# Side-chain replacements in a minibinder against a CheW-like domain

A tryptophan at the very end of the target chain was the most distinctive residue of this site, which also took in a proline-rich loop, neighboring strands and a hydrophobic helix face. The target was a CheW-like domain-containing protein from Bacillota, and its partner was a three-helix minibinder of 70 residues.

Target sequence: MQYIGFDIQDTHYGIASDNIIEILQDGVITPLPCAPQGVCGMTHYQGRSYPVLDLYDILEVPVDTSLSCMIMVETKQHYYFVNVHTIPYLFEDGEAMEVPKALADSDIAIKQIFKWHDRMQLIISTEKLFAFLLERFRHTAYPW

Starting binder: GFTEDEKRILKEYFPYLILFQKELEDFAEKALRERGIDDEDDGDPNEILQRVYLEFLKLMEKKVKEFQNQ

A model of the two together, with the target as the first chain:
């Protein structure tokens, strides 16, 4: 199975290619004031508007590059973009490793770890990331 | 920028932009068409879209309040 990999500081992440619709360089983000941590705004792509998550913001690490690269993700018929600020690479699954509970329950929601070329690749659960995002935005005015 | 009431709406109803993507698409298409947008160089596209998103959320708040009063 193929994955799109990207590195944030010294940590190696991945998203399954089956969840990826598109990779965009230099996409335009429409900022929204008062957006919760992790949400940098919306992007208008091919006639539709989608939320943009910033993994650096979610992880609370400073952006150390001027690159703008967003990965369009689909999960259960919901679409969003993930801004990774780096050029992604391809990798294939390797030796599966046990995922510690702390990582599975983290804000990033790691669902799988592969050992690949002596590196640990942390696979993000796109479904759990979307669910955690919605949970962080819960308000009493939210009807469901 | 935004008024305090508009900031409240954005903060409270932001998930509707995430959960109702098709409804937002239909709303935005209609709103942009009604402006007669041949996208001249005048006007910041981000400001236009911010207003469209806010108008959508104001409509959603109105619908929620109407439902709660039934």
């Amino acid at each position: 199975m193929q994955y799109i990999g990207f590195d944030i500081q010294d940590t190696h992440y991945g998203i399954a290619s089956d969840n990826i619709i598109e990779i965009l360089q230099d996409g335009v983000i429409t900022p929204l004031p008062c957006a919760p941590q992790g949400v940098c705004g919306m992007t208008h792509y091919q006639g539709r508007s989608y939320p943009v998550l910033d993994l650096y913001d979610i992880l609370e690490v400073p952006v150390d590059t001027s690159l703008s690269c967003m990965i369009m993700v689909e999960t259960k018929q919901h679409y969003y973009f993930v801004n990774v600020h780096t050029i992604p690479y391809l990798f294939e699954d390797g030796e599966a490793m046990e995922v510690p509970k702390a990582l599975a329950d983290s804000d990033i929601a790691i669902k799988q770890i592969f050992k690949w070329h002596d590196r640990m690749q942390l696979i993000i659960s796109t479904e759990k990331l979307f669910a955690f995002l919605l949970e962080r935005f819960r308000h009493t005015a939210y009807p469901w | 920028g935004f008024t305090e009431d508009e900031k409240r709406i954005l903060k409270e109803y932001f998930p509707y932009l995430i959960l109702f993507q098709k409804e937002l698409e239909d709303f935005a298409e209609k709103a942009l068409r009604e402006r007669g947008i041949d996208d001249e160089d005048d006007g910041d596209p981000n400001e236009i879209l911010q207003r469209v998103y806010l108008e959508f959320l104001k409509l959603m708040e109105k619908k929620v309040k109407e439902f709660q009063n039934q």

Every structure and outcome here came from computation, and no affinity was measured. Each trial made one replacement in the incumbent, the best design up to that point, and only improvements were carried forward.

## Trial 1: Y53E

Binder Tyr53, in helix 3, lay against target Thr30, Met42 and Ser49, hydrogen-bonding to the serine. In the prediction, the Y53E change seemed to hurt badly. No reliable pose emerged, but a charged carboxylate was probably a poor substitute for an aromatic ring beside methionine.

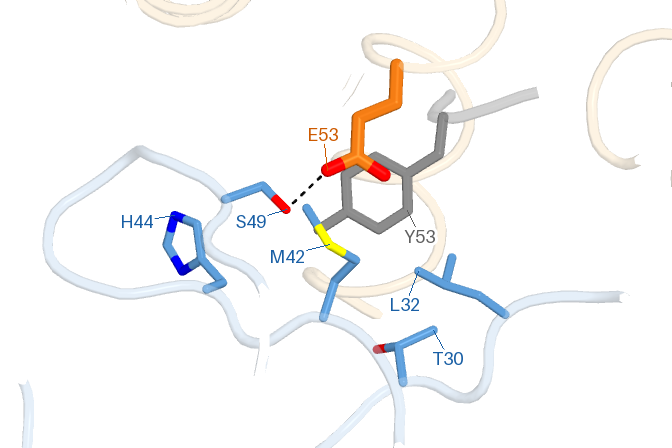
Y53E near target Thr30, Met42 and Ser49, with the old side chain gray, the new one orange and target residues blue. In every panel, a dashed line is a polar contact in that particular model; the text follows the consensus of the predictions, so the two can differ.

## Trial 2: L17V

Binder Leu17, in helix 1, touched target Met42. Weaker binding was computed for L17V. The variant could not be placed with confidence; valine's shorter reach or lower helix propensity may have been responsible.

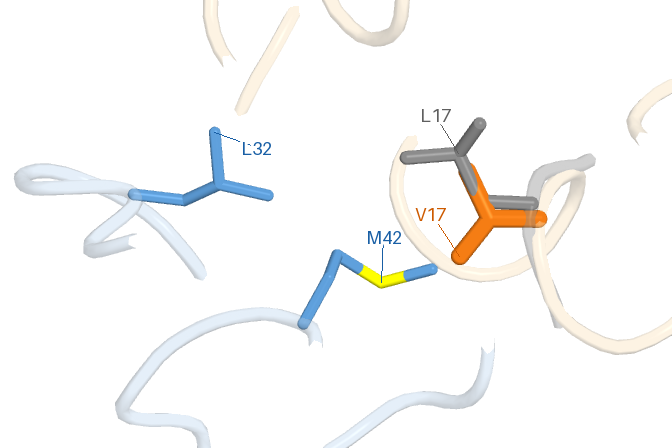
L17V beside target Leu32 and Met42.

## Trial 3: Q50H

Binder Gln50, in helix 3, hydrogen-bonded to the backbone of target Pro31. The Q50H replacement was predicted to leave the binder far less able to bind. Its pose was uncertain, though a rigid imidazole plausibly could not reach the backbone as the flexible amide had.

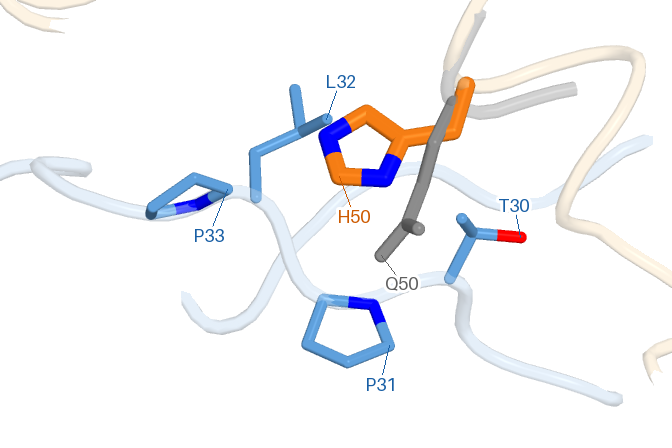
Q50H beside target Thr30, Pro31, Leu32 and Pro33.

## Trial 4: N46S

Binder Asn46, in helix 3, rested against target Thr30 and hydrogen-bonded to it. The modelled complex bearing N46S was likely about as tight as the incumbent's. Serine still touched Thr30 without the hydrogen bond, and binder Ile18 lost target Phe130, apparently at little cost.

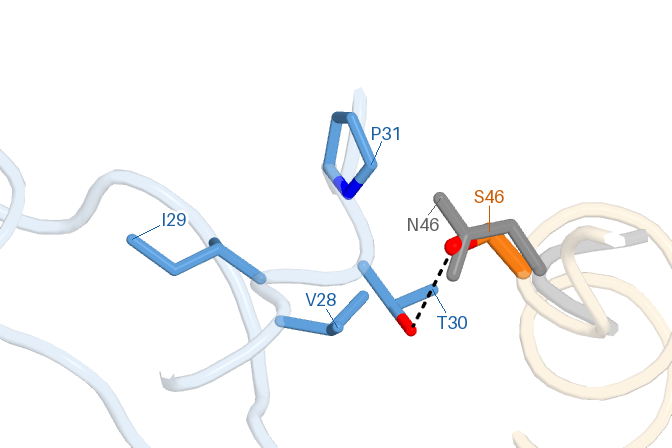
N46S near target Val28, Ile29 and Thr30.

## Trial 5: K22D

Binder Lys22, in helix 2, only grazed target Arg48. From what the model said, K22D likely enhanced binding, and it was kept. Aspartate formed a salt bridge with Arg48, presumably turning repulsion between like charges into attraction. Binder Asn46 also gained a hydrogen bond to the backbone of target Ile29.

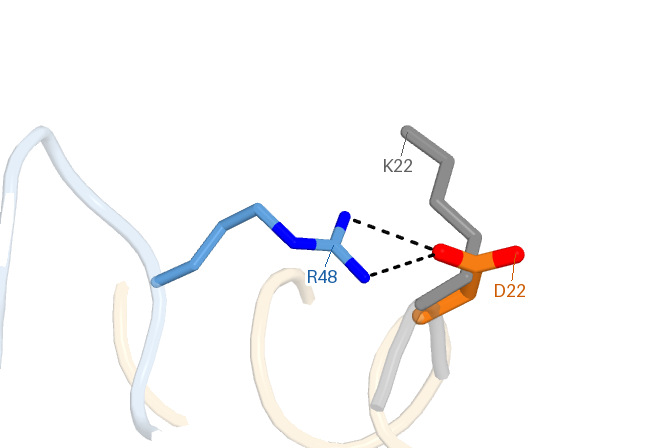
K22D beside target Arg48.

## Trial 6: P15V

Binder Pro15, in helix 1, sat against target Phe137. For the P15V variant, predicted affinity declined sharply. No dependable pose was available to explain why, although proline's ring may have both suited the aromatic surface and set the local backbone shape.

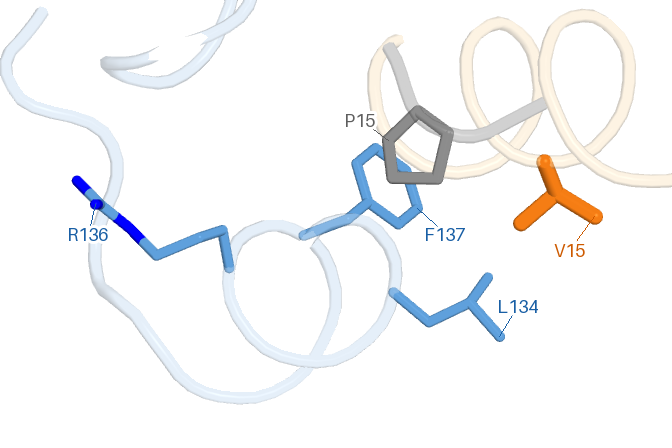
P15V near target Leu134, Arg136 and Phe137.

## Trial 7: Y53M

Binder Tyr53 now touched target Leu32 as well as Thr30, Met42 and its hydrogen-bond partner Ser49. The Y53M change seemed to hurt predicted binding greatly. The model settled on no trustworthy arrangement. Hydrophobicity alone appeared insufficient, since methionine offered neither ring nor hydroxyl.

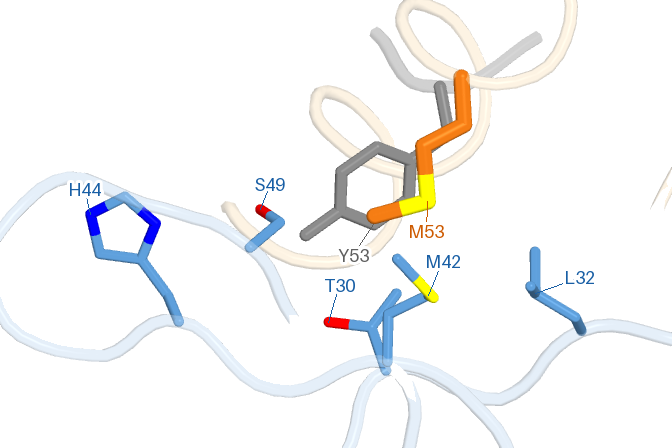
Y53M among target Thr30, Leu32, Met42 and Ser49.

## Trial 8: E25N

Binder Glu25, in helix 2, lay along target Arg48 and formed a salt bridge with it. Tighter binding was computed for E25N, which joined the incumbent.

Asparagine stayed against Arg48 and hydrogen-bonded to the backbone of target Ser49. Binder Leu19 and Gln21 picked up target His78, while binder Ile18 traded target Leu134 for Phe137. With binder Asp22 already pairing with the arginine, a backbone hydrogen bond was perhaps worth more than a second acid.

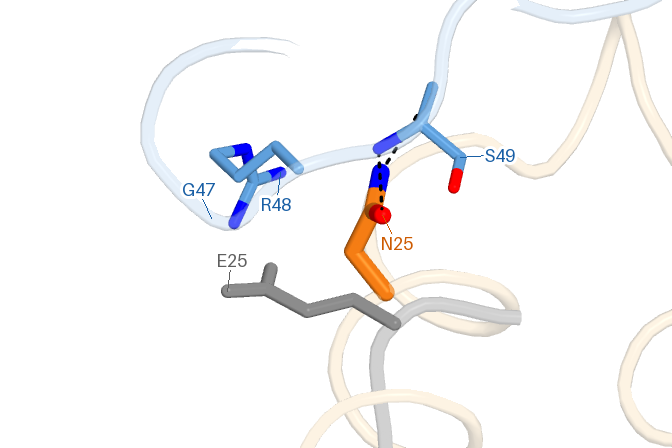
E25N beside target Gly47, Arg48 and Ser49.

## Trial 9: Q68E

Binder Gln68, late in helix 3, had no lasting contact with the target. The Q68E variant was expected to be about as able to bind, and was not kept. Glutamate also stayed clear of the interface, which probably explained the result, despite new contacts from binder Tyr16 and Phe20 to the target's tail.

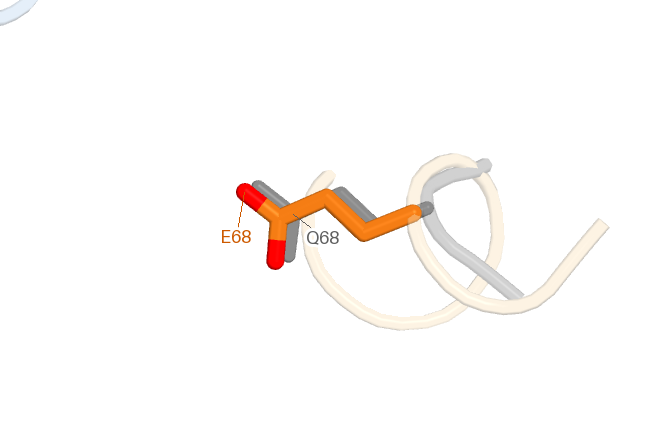
Q68E, with no target residue near enough to draw.

## Trial 10: Y53M

In the incumbent now carrying E25N, binder Tyr53 still met target Thr30, Leu32, Met42 and Ser49. The modelled complex bearing Y53M was likely far looser. Methionine retained Leu32 and Met42 but lost Thr30 and Ser49, hydrogen bond included, and binder Leu17 slipped off target Met42. Tyrosine apparently served both the polar and nonpolar sides of this patch.

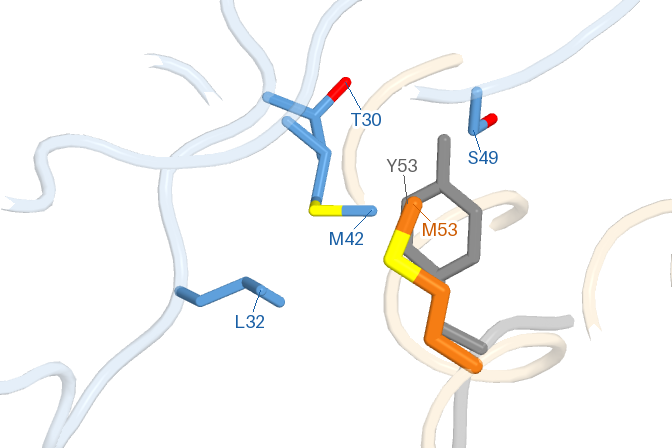
Y53M near target Thr30, Leu32, Met42 and Ser49.

## Trial 11: L10F

Binder Leu10, in helix 1, leaned on target Pro33. According to the model, L10F likely enhanced binding, so it was carried forward. Phenylalanine touched the same proline, while binder Gln50 lost target Leu32. The contacts alone did not explain the gain, though aromatic rings often stack well against proline.

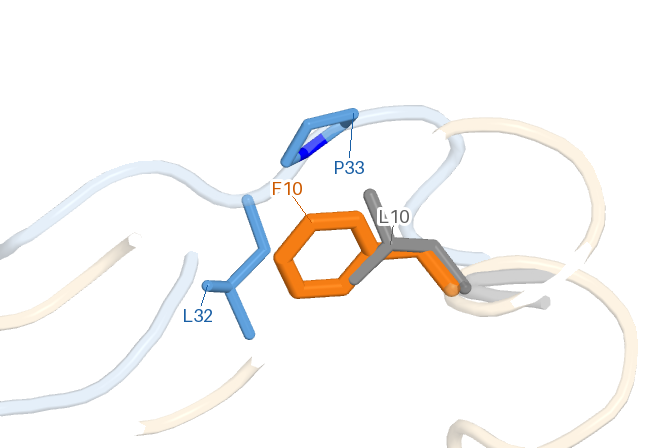
L10F beside target Leu32 and Pro33.

## Trial 12: N46S

Binder Asn46 still touched and hydrogen-bonded to target Thr30. For the N46S variant, predicted affinity held roughly steady, and asparagine stayed. This time serine preserved both interactions, suggesting that a smaller side chain could do the same job.

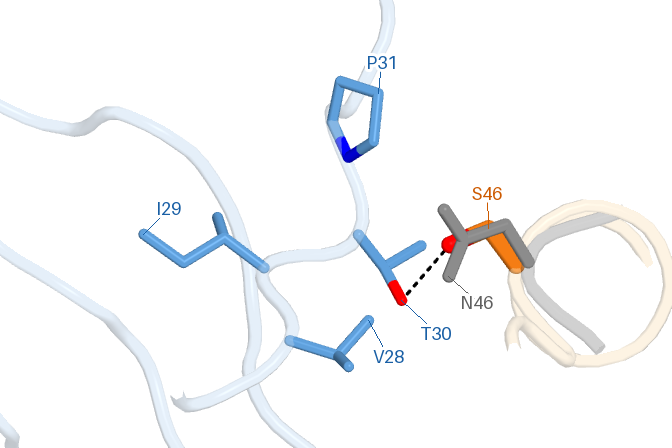
N46S alongside target Ile29, Thr30 and Pro31.

## Trial 13: Q21P

Binder Gln21, at the start of helix 2, touched target His78 and hydrogen-bonded to the backbone of target Tyr79. The Q21P change seemed to help in the prediction and was retained.

Proline gave up those contacts and merely brushed target Arg48. Binder Phe10 gained target Leu32, and binder Tyr16 gained target Thr140 and a hydrogen bond to the Ala141 backbone, while binder Phe14 and Leu19 shed contacts. Proline often suits the start of a helix, so the benefit may have come from backbone shape.

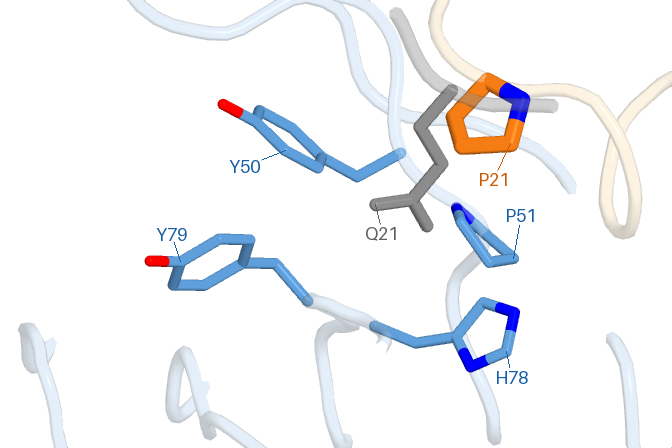
Q21P near target Tyr50, Pro51, His78 and Tyr79.

## Trial 14: L49V

Binder Leu49, in helix 3, lay against target His44. Much weaker binding was computed for L49V. Valine touched target Thr30 instead, and helix 1 contacts rearranged, with binder Tyr16 trading target Thr140 and Pro143 for Tyr142. The shorter side chain probably could not reach the histidine.

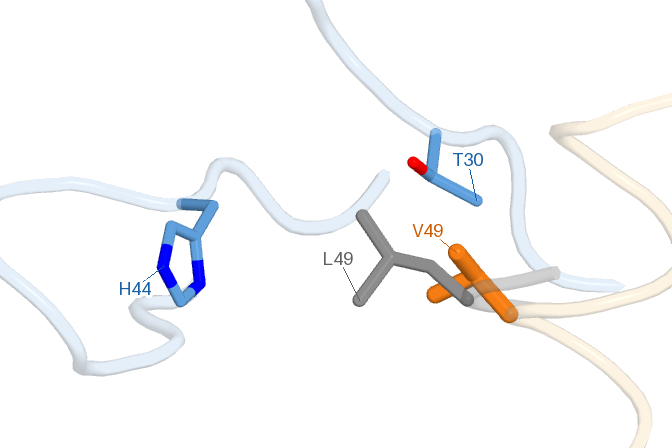
L49V near target Thr30 and His44.

## Trial 15: P15V

Binder Pro15 still rested on target Phe137. The P15V replacement was predicted to leave this binder less able to bind. Valine kept that contact, but binder Tyr16 and Leu19 both lost target Thr140, and Leu19 moved to target Leu134 and Tyr142. Proline may therefore have helped position its neighbors.

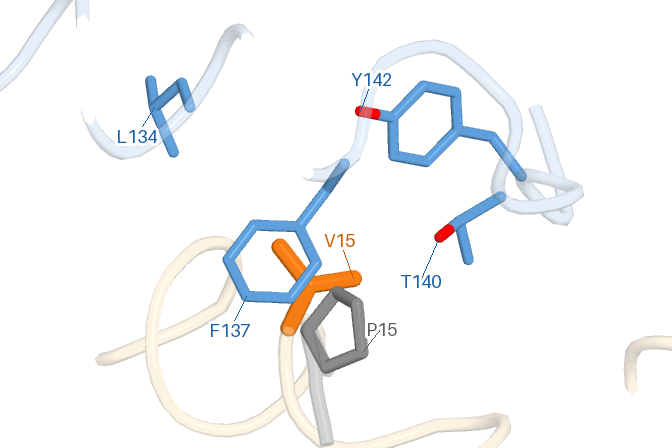
P15V among target Leu134, Phe137, Thr140 and Tyr142.

## Trial 16: L24S

Binder Leu24, in helix 2, made only glancing contact with target Met42 and Ser49. The modelled complex bearing L24S was likely much looser than the incumbent's. Serine made no persistent contact, and binder Tyr16 lost its hold on target Thr140 and Ala141. Leucine perhaps supported the binder's own core, a role ill suited to a small polar residue.

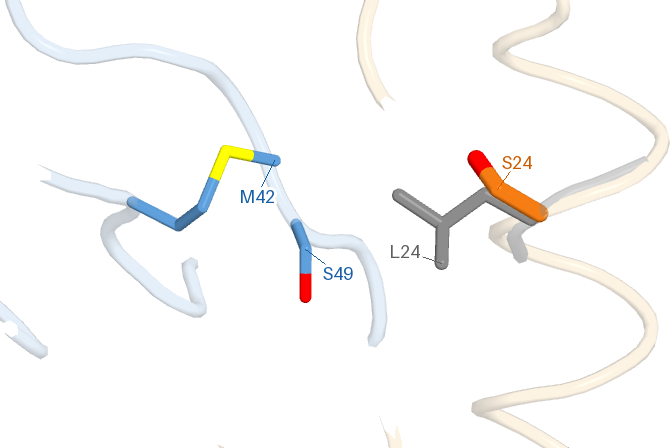
L24S near target Met42 and Ser49.

## Trial 17: N46L

Binder Asn46 touched target Thr30, hydrogen-bonding to it and to the Ile29 backbone. From what the model said, N46L likely had little effect on binding, and the incumbent stood. Leucine lay against target Val28 and Thr30, so nonpolar contact may have offset the lost hydrogen bonds.

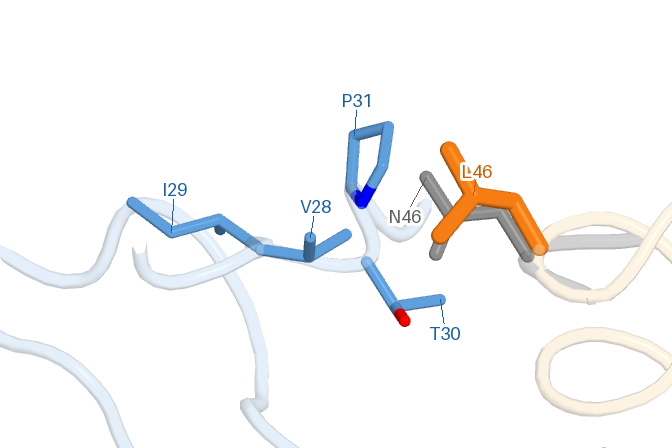
N46L beside target Val28, Ile29 and Thr30.

## Trial 18: D44I

Binder Asp44, in the loop before helix 3, had no regular partner on the target. For the D44I variant, predicted affinity improved, and it became the incumbent. Isoleucine settled against target His44, which also gained a hydrogen bond with the backbone of binder Asp39. Nonpolar contact with the imidazole plausibly helped anchor the loop.

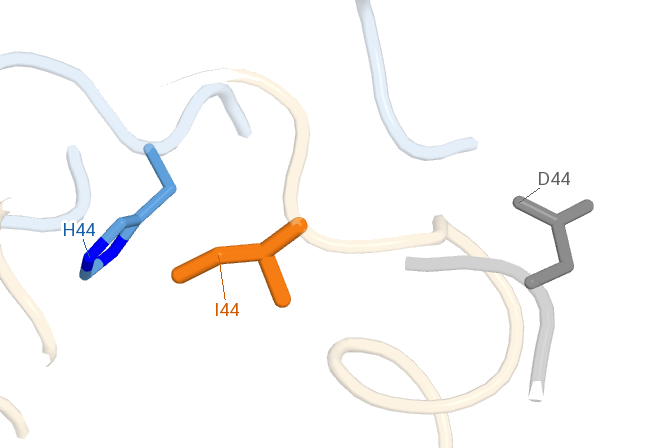
D44I beside target His44, with the old binder laid onto the new pose.

## Trial 19: F10E

Binder Phe10 covered target Leu32 and Pro33. The F10E change seemed to hurt predicted binding and was dropped. Glutamate kept Leu32 and reached target Cys34, hydrogen-bonding to its backbone, but lost Pro33. That bond probably could not repay the cost of placing a charge on a nonpolar patch.

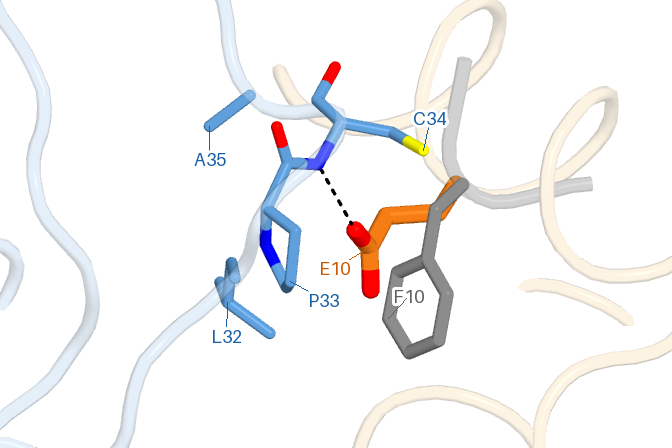
F10E near target Leu32, Pro33 and Cys34.

## The resulting design

The best design overall combined L10F, Q21P, K22D, E25N and D44I. It had a confidently modelled interface and was predicted to bind far better than the start.

Final binder: GFTEDEKRIFKEYFPYLILFPDELNDFAEKALRERGIDDEDDGIPNEILQRVYLEFLKLMEKKVKEFQNQ

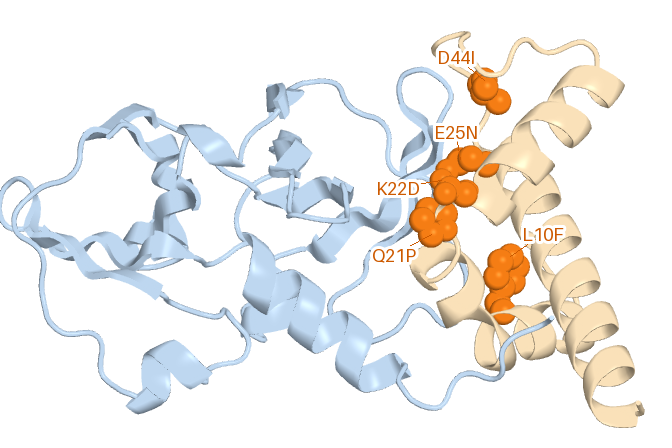
The final complex, with the target pale blue, the binder pale orange and side chains differing from the start as orange spheres.

## What this target wanted from a binder

The predictions favored a broad nonpolar surface with a few well-placed polar groups. On helix 1, binder Phe10 and Phe14 covered the target loop around Leu32, binder Leu17 reached target Met42, and binder Pro15 and Ile18 met target Phe137. Binder Tyr16, Phe20 and Phe67 lined the target tail ending in Trp144, though these three, like Phe14 and Ile18, were never varied.

On helix 3, the model preferred leucine at 49, glutamine at 50 and tyrosine at 53, while position 46 accepted asparagine, serine or leucine. It also favored proline at binder position 21, an acid at 22 and a neutral amide at 25 facing target Arg48, and a hydrophobic residue at 44 against target His44.

The replacements to avoid, by these predictions, were glutamate at binder position 10 or 53, methionine at 53, histidine at 50, valine at 15, 17 or 49, and serine at 24, even though Leu24 scarcely met the target.